A glycine flanked by two lysines sits in a surface loop of the target, bacterial holo-[acyl-carrier-protein] synthase. The binder is a nanobody, numbered sequentially along its chain rather than by an antibody scheme. All structures and changes in binding here are predicted, not measured.

Target sequence: MILGIGTDILEIKRIKKVFNSEKKLSRIFTEKEIFKSKGKIESLAGYFSSKESFSKALGTGIGEISFKDIEIKNTSLGKPYIKSEKLDKKIKEVFETKNNKVHLSITHSKEYVVTMVIIEGEYK

Starting nanobody: QVQLQESGGGLVQAGGSLRLSCAASGSVSDFFSTGWYRQAPGKQREFVAISIDDLTTYAGSVKGRFTISRDNAKNTVYLQMNSLEPEDTAVYYCNVDLDGVKYWGQGTQVTVSA

Here is the predicted structure of the unmutated complex.
């Protein structure tokens, strides 16, 4: 059952000041996300937008769950996903469910990134 | 040390608008983030909006109705609140993050009547 859906559109240039500040970058992104970005601003914009879409799908916004808690990971084939024990526990708490799944899709052009997160789960 | 002073709260009818202001002492251009939180009676303080440079994020319940902004020349952060609903009734707190330290204002009351 779909528990929540979040979408986000972000103009890539809006992350520019953060992208140019190592201090601010490390406050929003994990070391793994920074490494995987390979210095590409559009990758980091995609990660930030994904965090927004997740927080919208969860319905709580940013607060108890930080930007860094919502880490975008990649499979060996490069497919992005969101998964962690902390986020799984939060999903179960918010929706009172068991067995949840998070789906993530990221696309971008030269100027914009669009992301979508779908949270699925089974009611207890 | 940073001191924050909110203003612009008050009583408004549903569907109305208010603009909250948060004046900060000293230079605020070096903040990591600026934001707004709110606390309704008997509830936990909840996130409303945050700004990190040109990046902005809103709680789902206020997106499309509220807009965070800042005026660096006046050292002031704003929250424009449109299409207000009774559920928006709360004490609104301004927040800034400077070098990992969070500073809070004293809050301003917003009351939305049906």
């Amino acid at each position: 059952m779909i528990l929540g859906i979040g979408t986000d559109i972000l103009e890539i240039k809006r992350i520019k000041k953060v992208f140019n500040s190592e201090k601010k970058l490390s406050r929003i992104f994990t070391e793994k996300e920074i490494f995987k970005s390979k210095g590409k601003i559009e990758s980091l914009a995609g990660y930030f937008s994904s965090k927004e879409s997740f927080s919208k799908a969860l319905g709580t916004g940013i607060g108890e769950i930080s930007f860094k808690d919502i880490e975008i990971k990649n499979t060996s084939l490069g497919k992005p996903y969101i998964k962690s024990e902390k986020l799984d526990k939060k999903i179960k708490e918010v929706f009172e469910t068991k067995n949840n799944k998070v789906h993530l899709s990221i696309t971008h052009s030269k100027e914009y990134v669009v992301t979508m997160v779908i949270i699925e789960g089974e009611y207890k | 040390q940073v001191q924050l002073q909110e203003s612009g709260g008050g009583l408004v009818q549903a569907g109305g608008s208010l603009r909250l202001s948060c004046a900060a002492s000293g230079s605020v251009s070096d903040f990591f983030s600026t934001g707004w939180y709110r606390q309704a009676p008997g509830k936990q303080r909840e996130f409303v909006a945050i700004s990190i440079d040109d990046l902005t994020t809103y709680a789902g319940s206020v997106k499309g109705r509220f807009t965070i902004s800042r005026d660096n020349a006046k050292n002031t952060v704003y929250l424009q609140m449109n299409s207000l609903e009774p559920e928006d009734t709360a004490v609104y707190y301004c927040n800034v993050d400077l070098d990992g330290v969070k500073y809070w204002g004293q809050g301003t009351q917003v009351t939305v009547s049906a």

In the starting model, binder Phe32 rests against target Lys24, Arg27 and Ile28, while binder Asp53, Asp97 and Asp99 form salt bridges with target Lys24, Arg27 and Lys23, respectively. Each round mutates the parent sequence, the best design so far, and is compared with it.

Round 1, G100M in CDR3, is a predicted gain. Binder Gly100 only grazes target Arg27, whereas the methionine lies against target Ile12, Ile41 and Lys110. The nanobody shifts, and its Phe32 leaves target Ile28. A long, flexible, nonpolar side chain probably anchors the new pose by covering the isoleucines. G100M is carried forward.

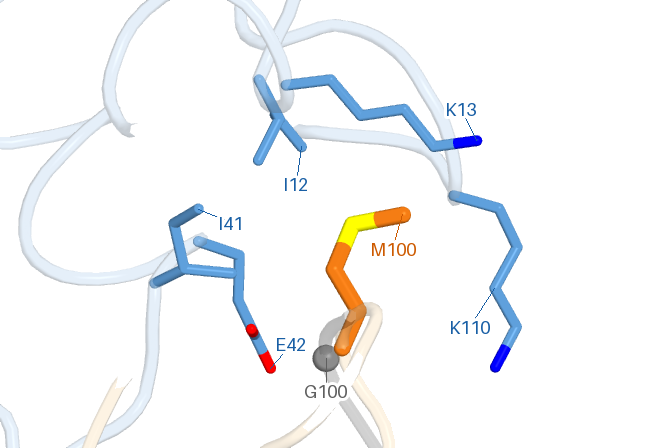
G100M with the old binder laid onto the new pose, showing the old residue in gray, the new in orange, and target Ile12, Ile41 and Lys110 in blue. Each close-up shows one of several predicted models, with close polar atoms joined by dashes; the text counts only contacts that most of the models share.

Round 2, T56V in CDR2, is a large predicted loss. Binder Thr56 has no stable target partner, yet replacing its hydroxyl with a methyl leaves the nanobody without a reliable placement. The contacts do not explain this.

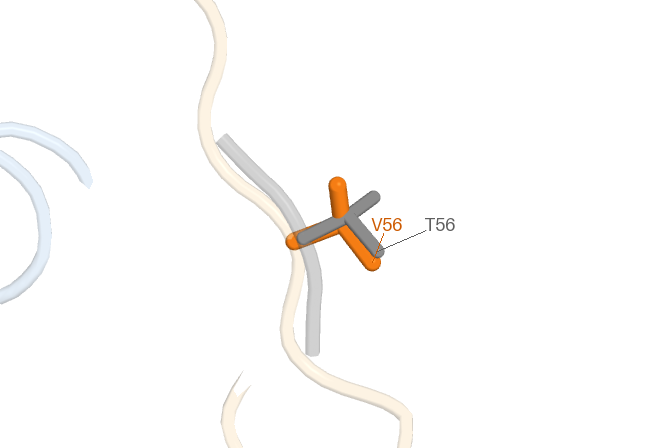
T56V on the parent pose, with no target residue near enough to draw.

Round 3, D97E in CDR3, is far inferior by the score. Since the shift, binder Asp97 sits near the likewise negative target Glu42. A longer acid may bring the charges closer, though the variant's pose is too uncertain to tell.

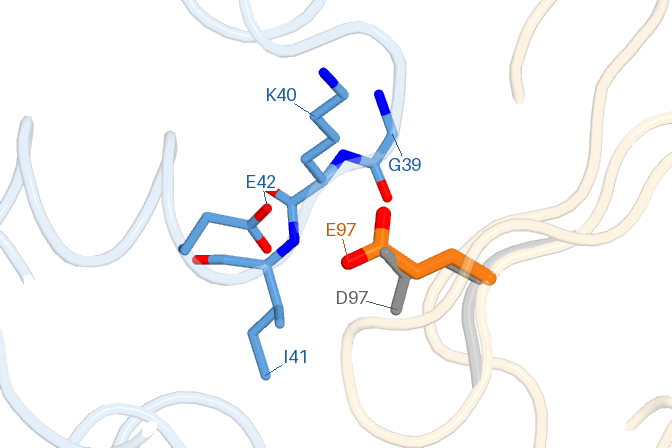
D97E on the parent pose, beside target Lys40, Ile41 and Glu42.

In round 4, Y58L in CDR2 is predicted to destabilize the complex greatly. Binder Tyr58 merely brushes target Phe35, and the leucine variant has no dependable pose. So light a contact does not account for the size of the loss.

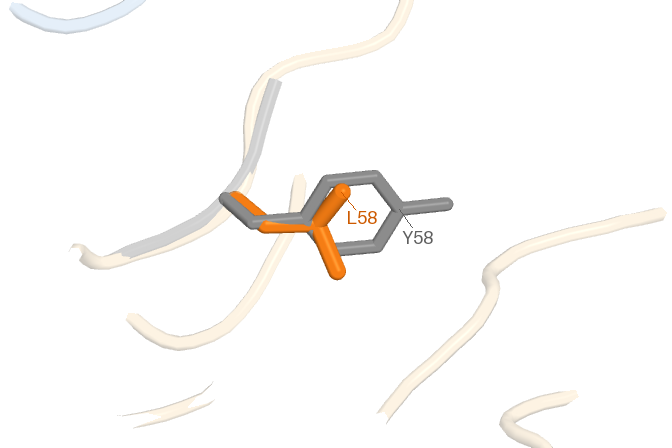
Y58L on the parent pose, with no target residue in drawing range.

Round 5, L55T in CDR2, is predicted to be neutral. Binder Leu55 touches target Leu25 and Ser26; threonine keeps only Leu25, while binder Lys102 gains contact with target Lys40. A smaller, uncharged side chain seems adequate here. The parent sequence retains leucine.

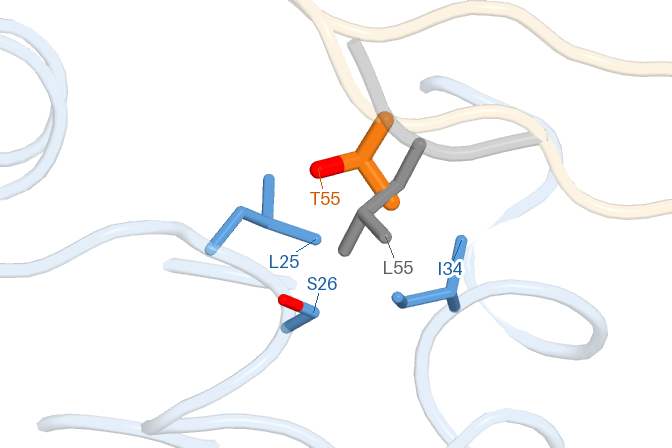
L55T with target Leu25, Ser26 and Ile34.

Round 6 pairs D54S in CDR2 with L98I in CDR3, and predicted binding is weaker. Neither original residue contacts the target consistently, and the double mutant cannot be placed with confidence. The loss is unexplained and cannot be assigned to either mutation.

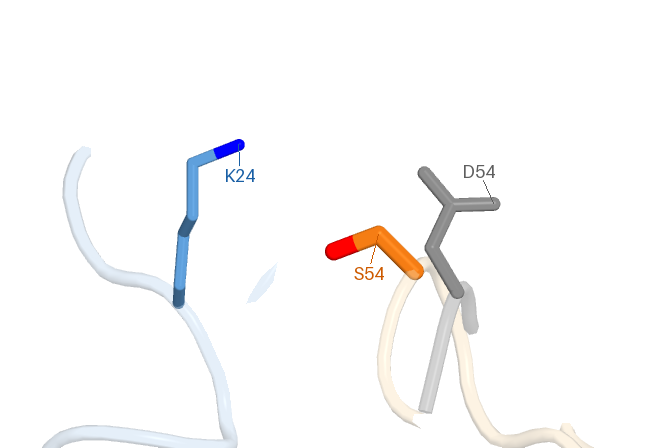
D54S with target Lys24.

Round 7, T56P, is predicted to be deleterious. Again, changing this noncontacting binder position leaves the pose uncertain. Valine and proline both lack threonine's hydroxyl, which might help shape CDR2.

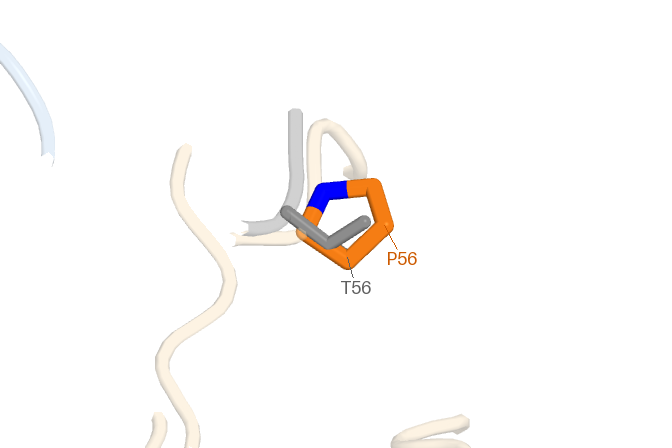
T56P, with no target residue close enough to show.

Round 8 combines S33A in CDR1 with D97S, for a predicted loss. Binder Ser33 sits against target Gly39 and hydrogen-bonds to its backbone, which an alanine side chain cannot do. That cost may outweigh any relief from removing the acid near target Glu42, but the mutations are not separated and no clear pose emerges.

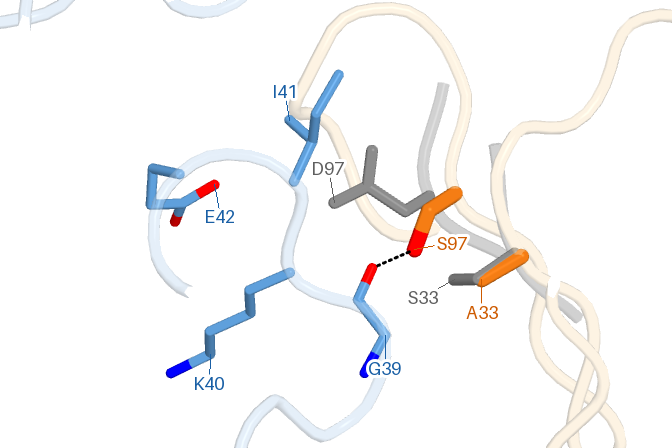
S33A and D97S with target Gly39, Lys40, Ile41 and Glu42.

With L55K in round 9, predicted binding is weaker. The leucine's contacts with target Leu25 and Ser26 give way to an unsettled pose. Since threonine is tolerated, the likely difficulty is a long, charged side chain beside a nonpolar patch.

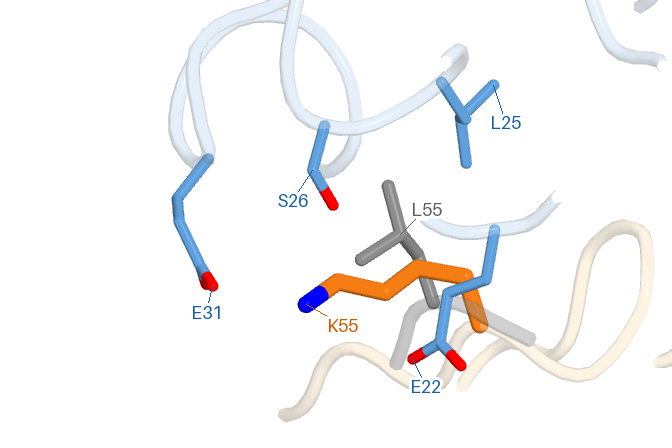
L55K with target Glu22, Leu25, Ser26 and Glu31.

Round 10, M100T, is inferior by the score. Binder Met100 reaches target Ile12, Ile41 and Lys110, while the threonine variant finds no convincing placement. Like glycine, threonine is probably too short to cover that surface.

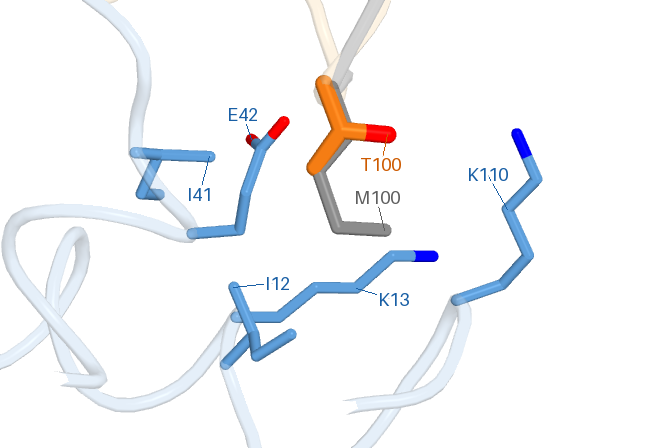
M100T on the parent pose, near target Ile12, Ile41 and Lys110.

Round 11, K102D in CDR3, brings a large predicted loss. Binder Lys102 donates a hydrogen bond to the backbone of target Lys38. Aspartate cannot, and it may add unwelcome negative charge near target Glu42, although there is no trustworthy pose to check.

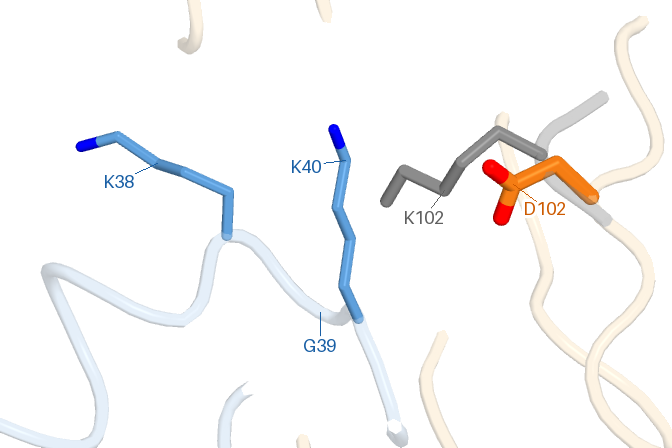
K102D with target Lys38, Gly39 and Lys40.

In round 12, F32V in CDR1 is predicted to be strongly deleterious. Binder Phe32 nestles among target Phe19, Gly39, Lys40, Ile41 and Leu44. With valine the complex is poorly defined, plausibly because much of this largely hydrophobic pocket goes unfilled.

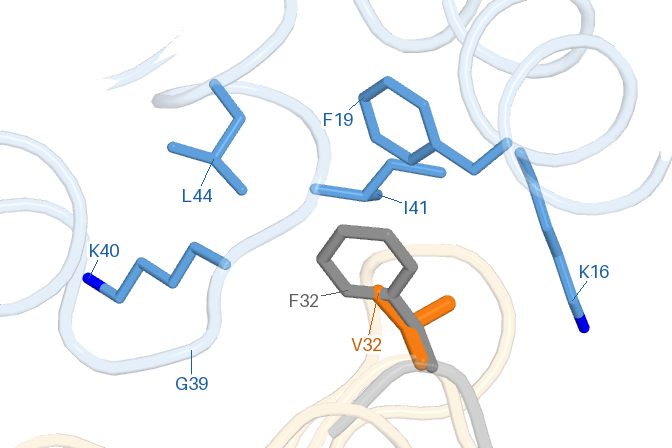
F32V on the parent pose, among target Phe19, Ile41 and Leu44.

Round 13, F32Y, is far inferior by the score. The ring that fits against target Phe19, Ile41 and Leu44 remains, yet the pose becomes unreliable. The pocket may offer neither room nor a partner for the hydroxyl. Together with valine, this suggests that both size and nonpolar character matter.

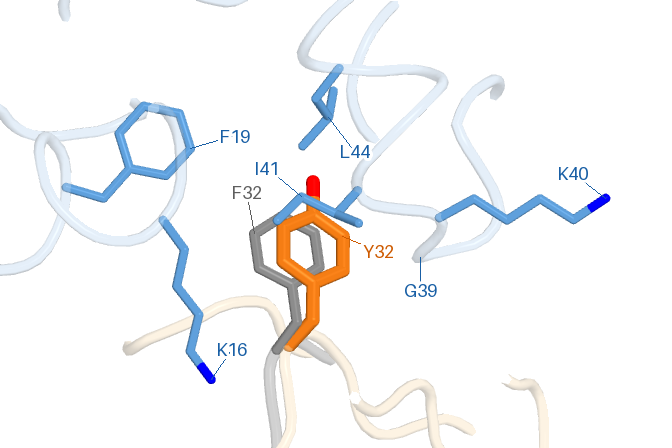
F32Y on the parent pose, among target Phe19, Ile41 and Leu44.

For I50L in CDR2, round 14, predicted binding is much weaker. Binder Ile50 lies against target Lys38 and Gly39, while the leucine variant has no assured placement. Volume is unchanged, so moving the branch outward may crowd the target loop.

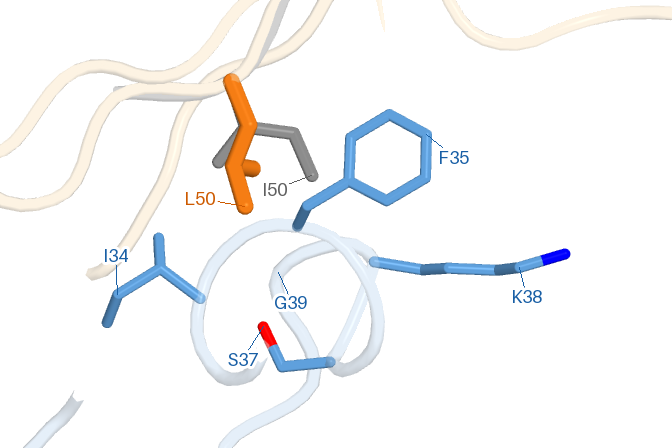
I50L on the parent pose, near target Phe35, Lys38 and Gly39.

Round 15, D53I in CDR2, is predicted to stabilize the complex. Binder Asp53, its starting salt bridge gone, scarcely reaches target Phe19; isoleucine settles against target Asn20, Ser21 and Leu25. The pose shifts, bringing binder Phe32 onto target Ile15 and binder Leu55 onto target Glu22 and Ile34. Trading an unpaired charge for a hydrophobic group likely lets these surfaces close together. D53I joins the parent sequence.

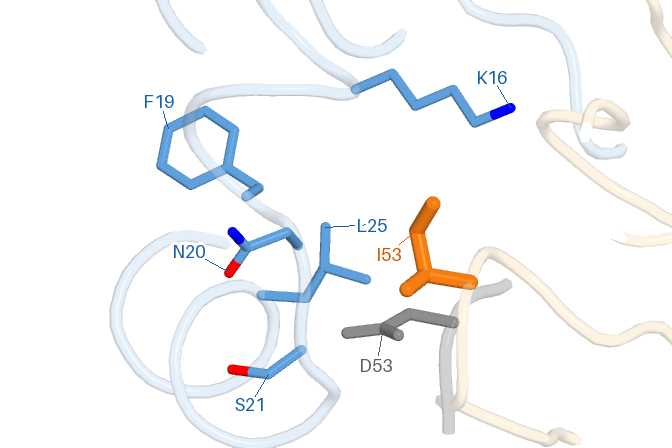
D53I with target Phe19, Asn20, Ser21 and Leu25.

Round 16, I50V, is superior by the score. Valine keeps target Lys38 but not Gly39 in this model, and binder framework residue Phe47 now meets Lys38 too. Binder Phe32 loses target Lys40, and binder Lys102 loses its hydrogen bond to the target backbone. Given the leucine result, a compact, beta-branched side chain seems to fit best against the loop. I50V is kept.

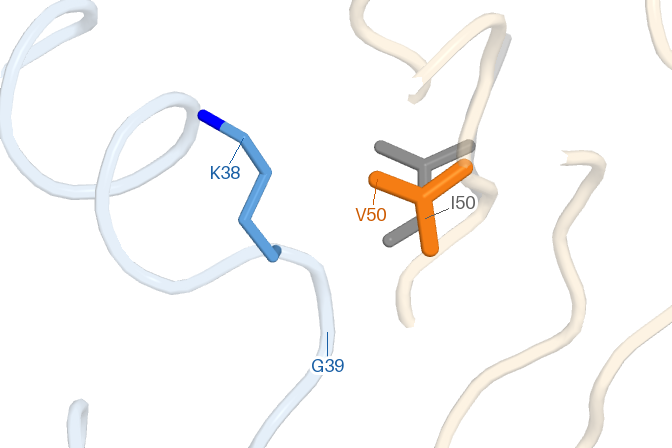
I50V with target Lys38 and Gly39.

Round 17, I52V in CDR2, is a predicted loss. Binder Ile52 contacts target Gly39 and Leu44, whereas valine touches target Leu25 instead. The extra carbon apparently supplies reach toward the pocket that binder Phe32 occupies, and isoleucine stays.

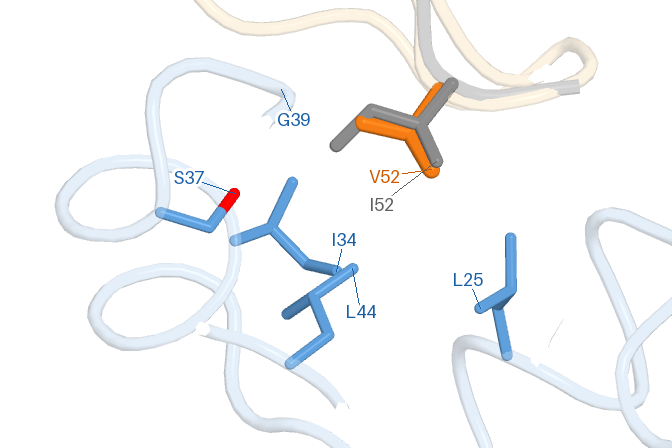
I52V with target Leu25, Gly39 and Leu44.

In round 18, D97N together with K102Y is predicted to be beneficial. Binder Asn97 only skims target Ile41 but removes the like charge near Glu42. Where binder Lys102 hardly meets target Lys40, tyrosine lies along Lys40 and Glu42, hydrogen-bonding to Glu42 and to the backbone of Ile41. Binder Met100 exchanges target Ile41 and Lys110 for Lys13 and Glu111. Charge relief and the new bonds may both contribute, but neither mutation is tested alone. Both are carried forward.

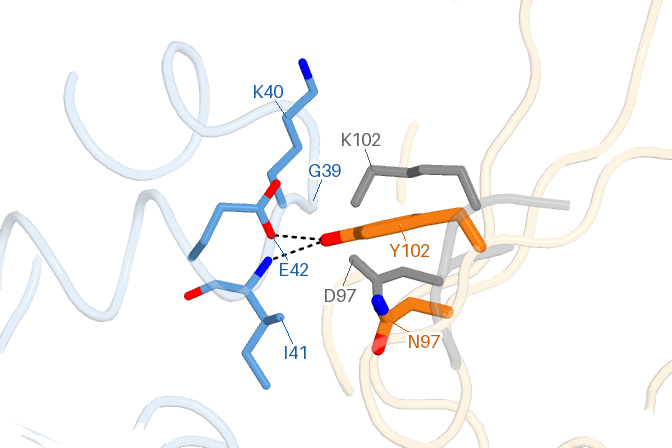
D97N and K102Y with target Lys40, Ile41 and Glu42.

The best design overall carries I50V, D53I, D97N, G100M and K102Y. It is far superior to the start by the score, and its interface is predicted with confidence.

Final nanobody: QVQLQESGGGLVQAGGSLRLSCAASGSVSDFFSTGWYRQAPGKQREFVAVSIIDLTTYAGSVKGRFTISRDNAKNTVYLQMNSLEPEDTAVYYCNVNLDMVYYWGQGTQVTVSA

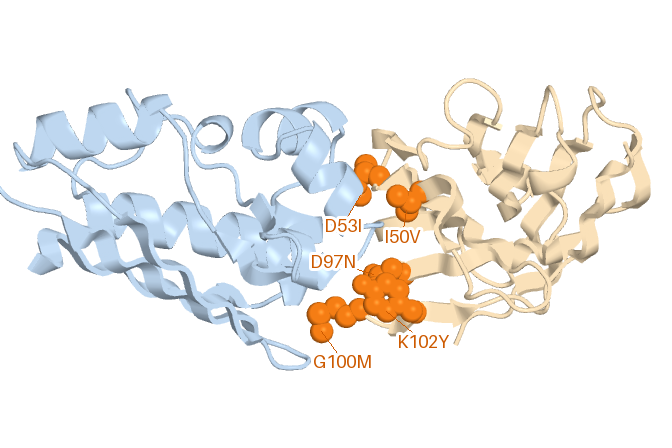
The final complex, with the target pale blue, the binder pale orange and side chains that differ from the start as orange spheres.

The predictions favor a binder that surrounds the target's Lys38 to Lys40 loop and covers the hydrophobic helix surfaces beside it. In CDR1, that means phenylalanine at 32 against target Ile15, Ile41 and Leu44, and probably serine at 33 to bond with the target Gly39 backbone. In CDR2, they favor compact valine at 50, isoleucine at 52 and 53, and an uncharged leucine or threonine at 55 beside target Leu25. In CDR3, they favor a long, nonpolar methionine at 100 against target Ile12, with neutral Asn97 and hydrogen-bonding Tyr102 as a pair near target Ile41 and Glu42.

On the binder, the predictions argue against shrinking or hydroxylating Phe32, shortening Ile52 or Met100, and placing leucine at 50, lysine at 55 or acids at 97 and 102. They also favor keeping binder Thr56 and Tyr58, whose replacements are costly despite little or no contact with the target.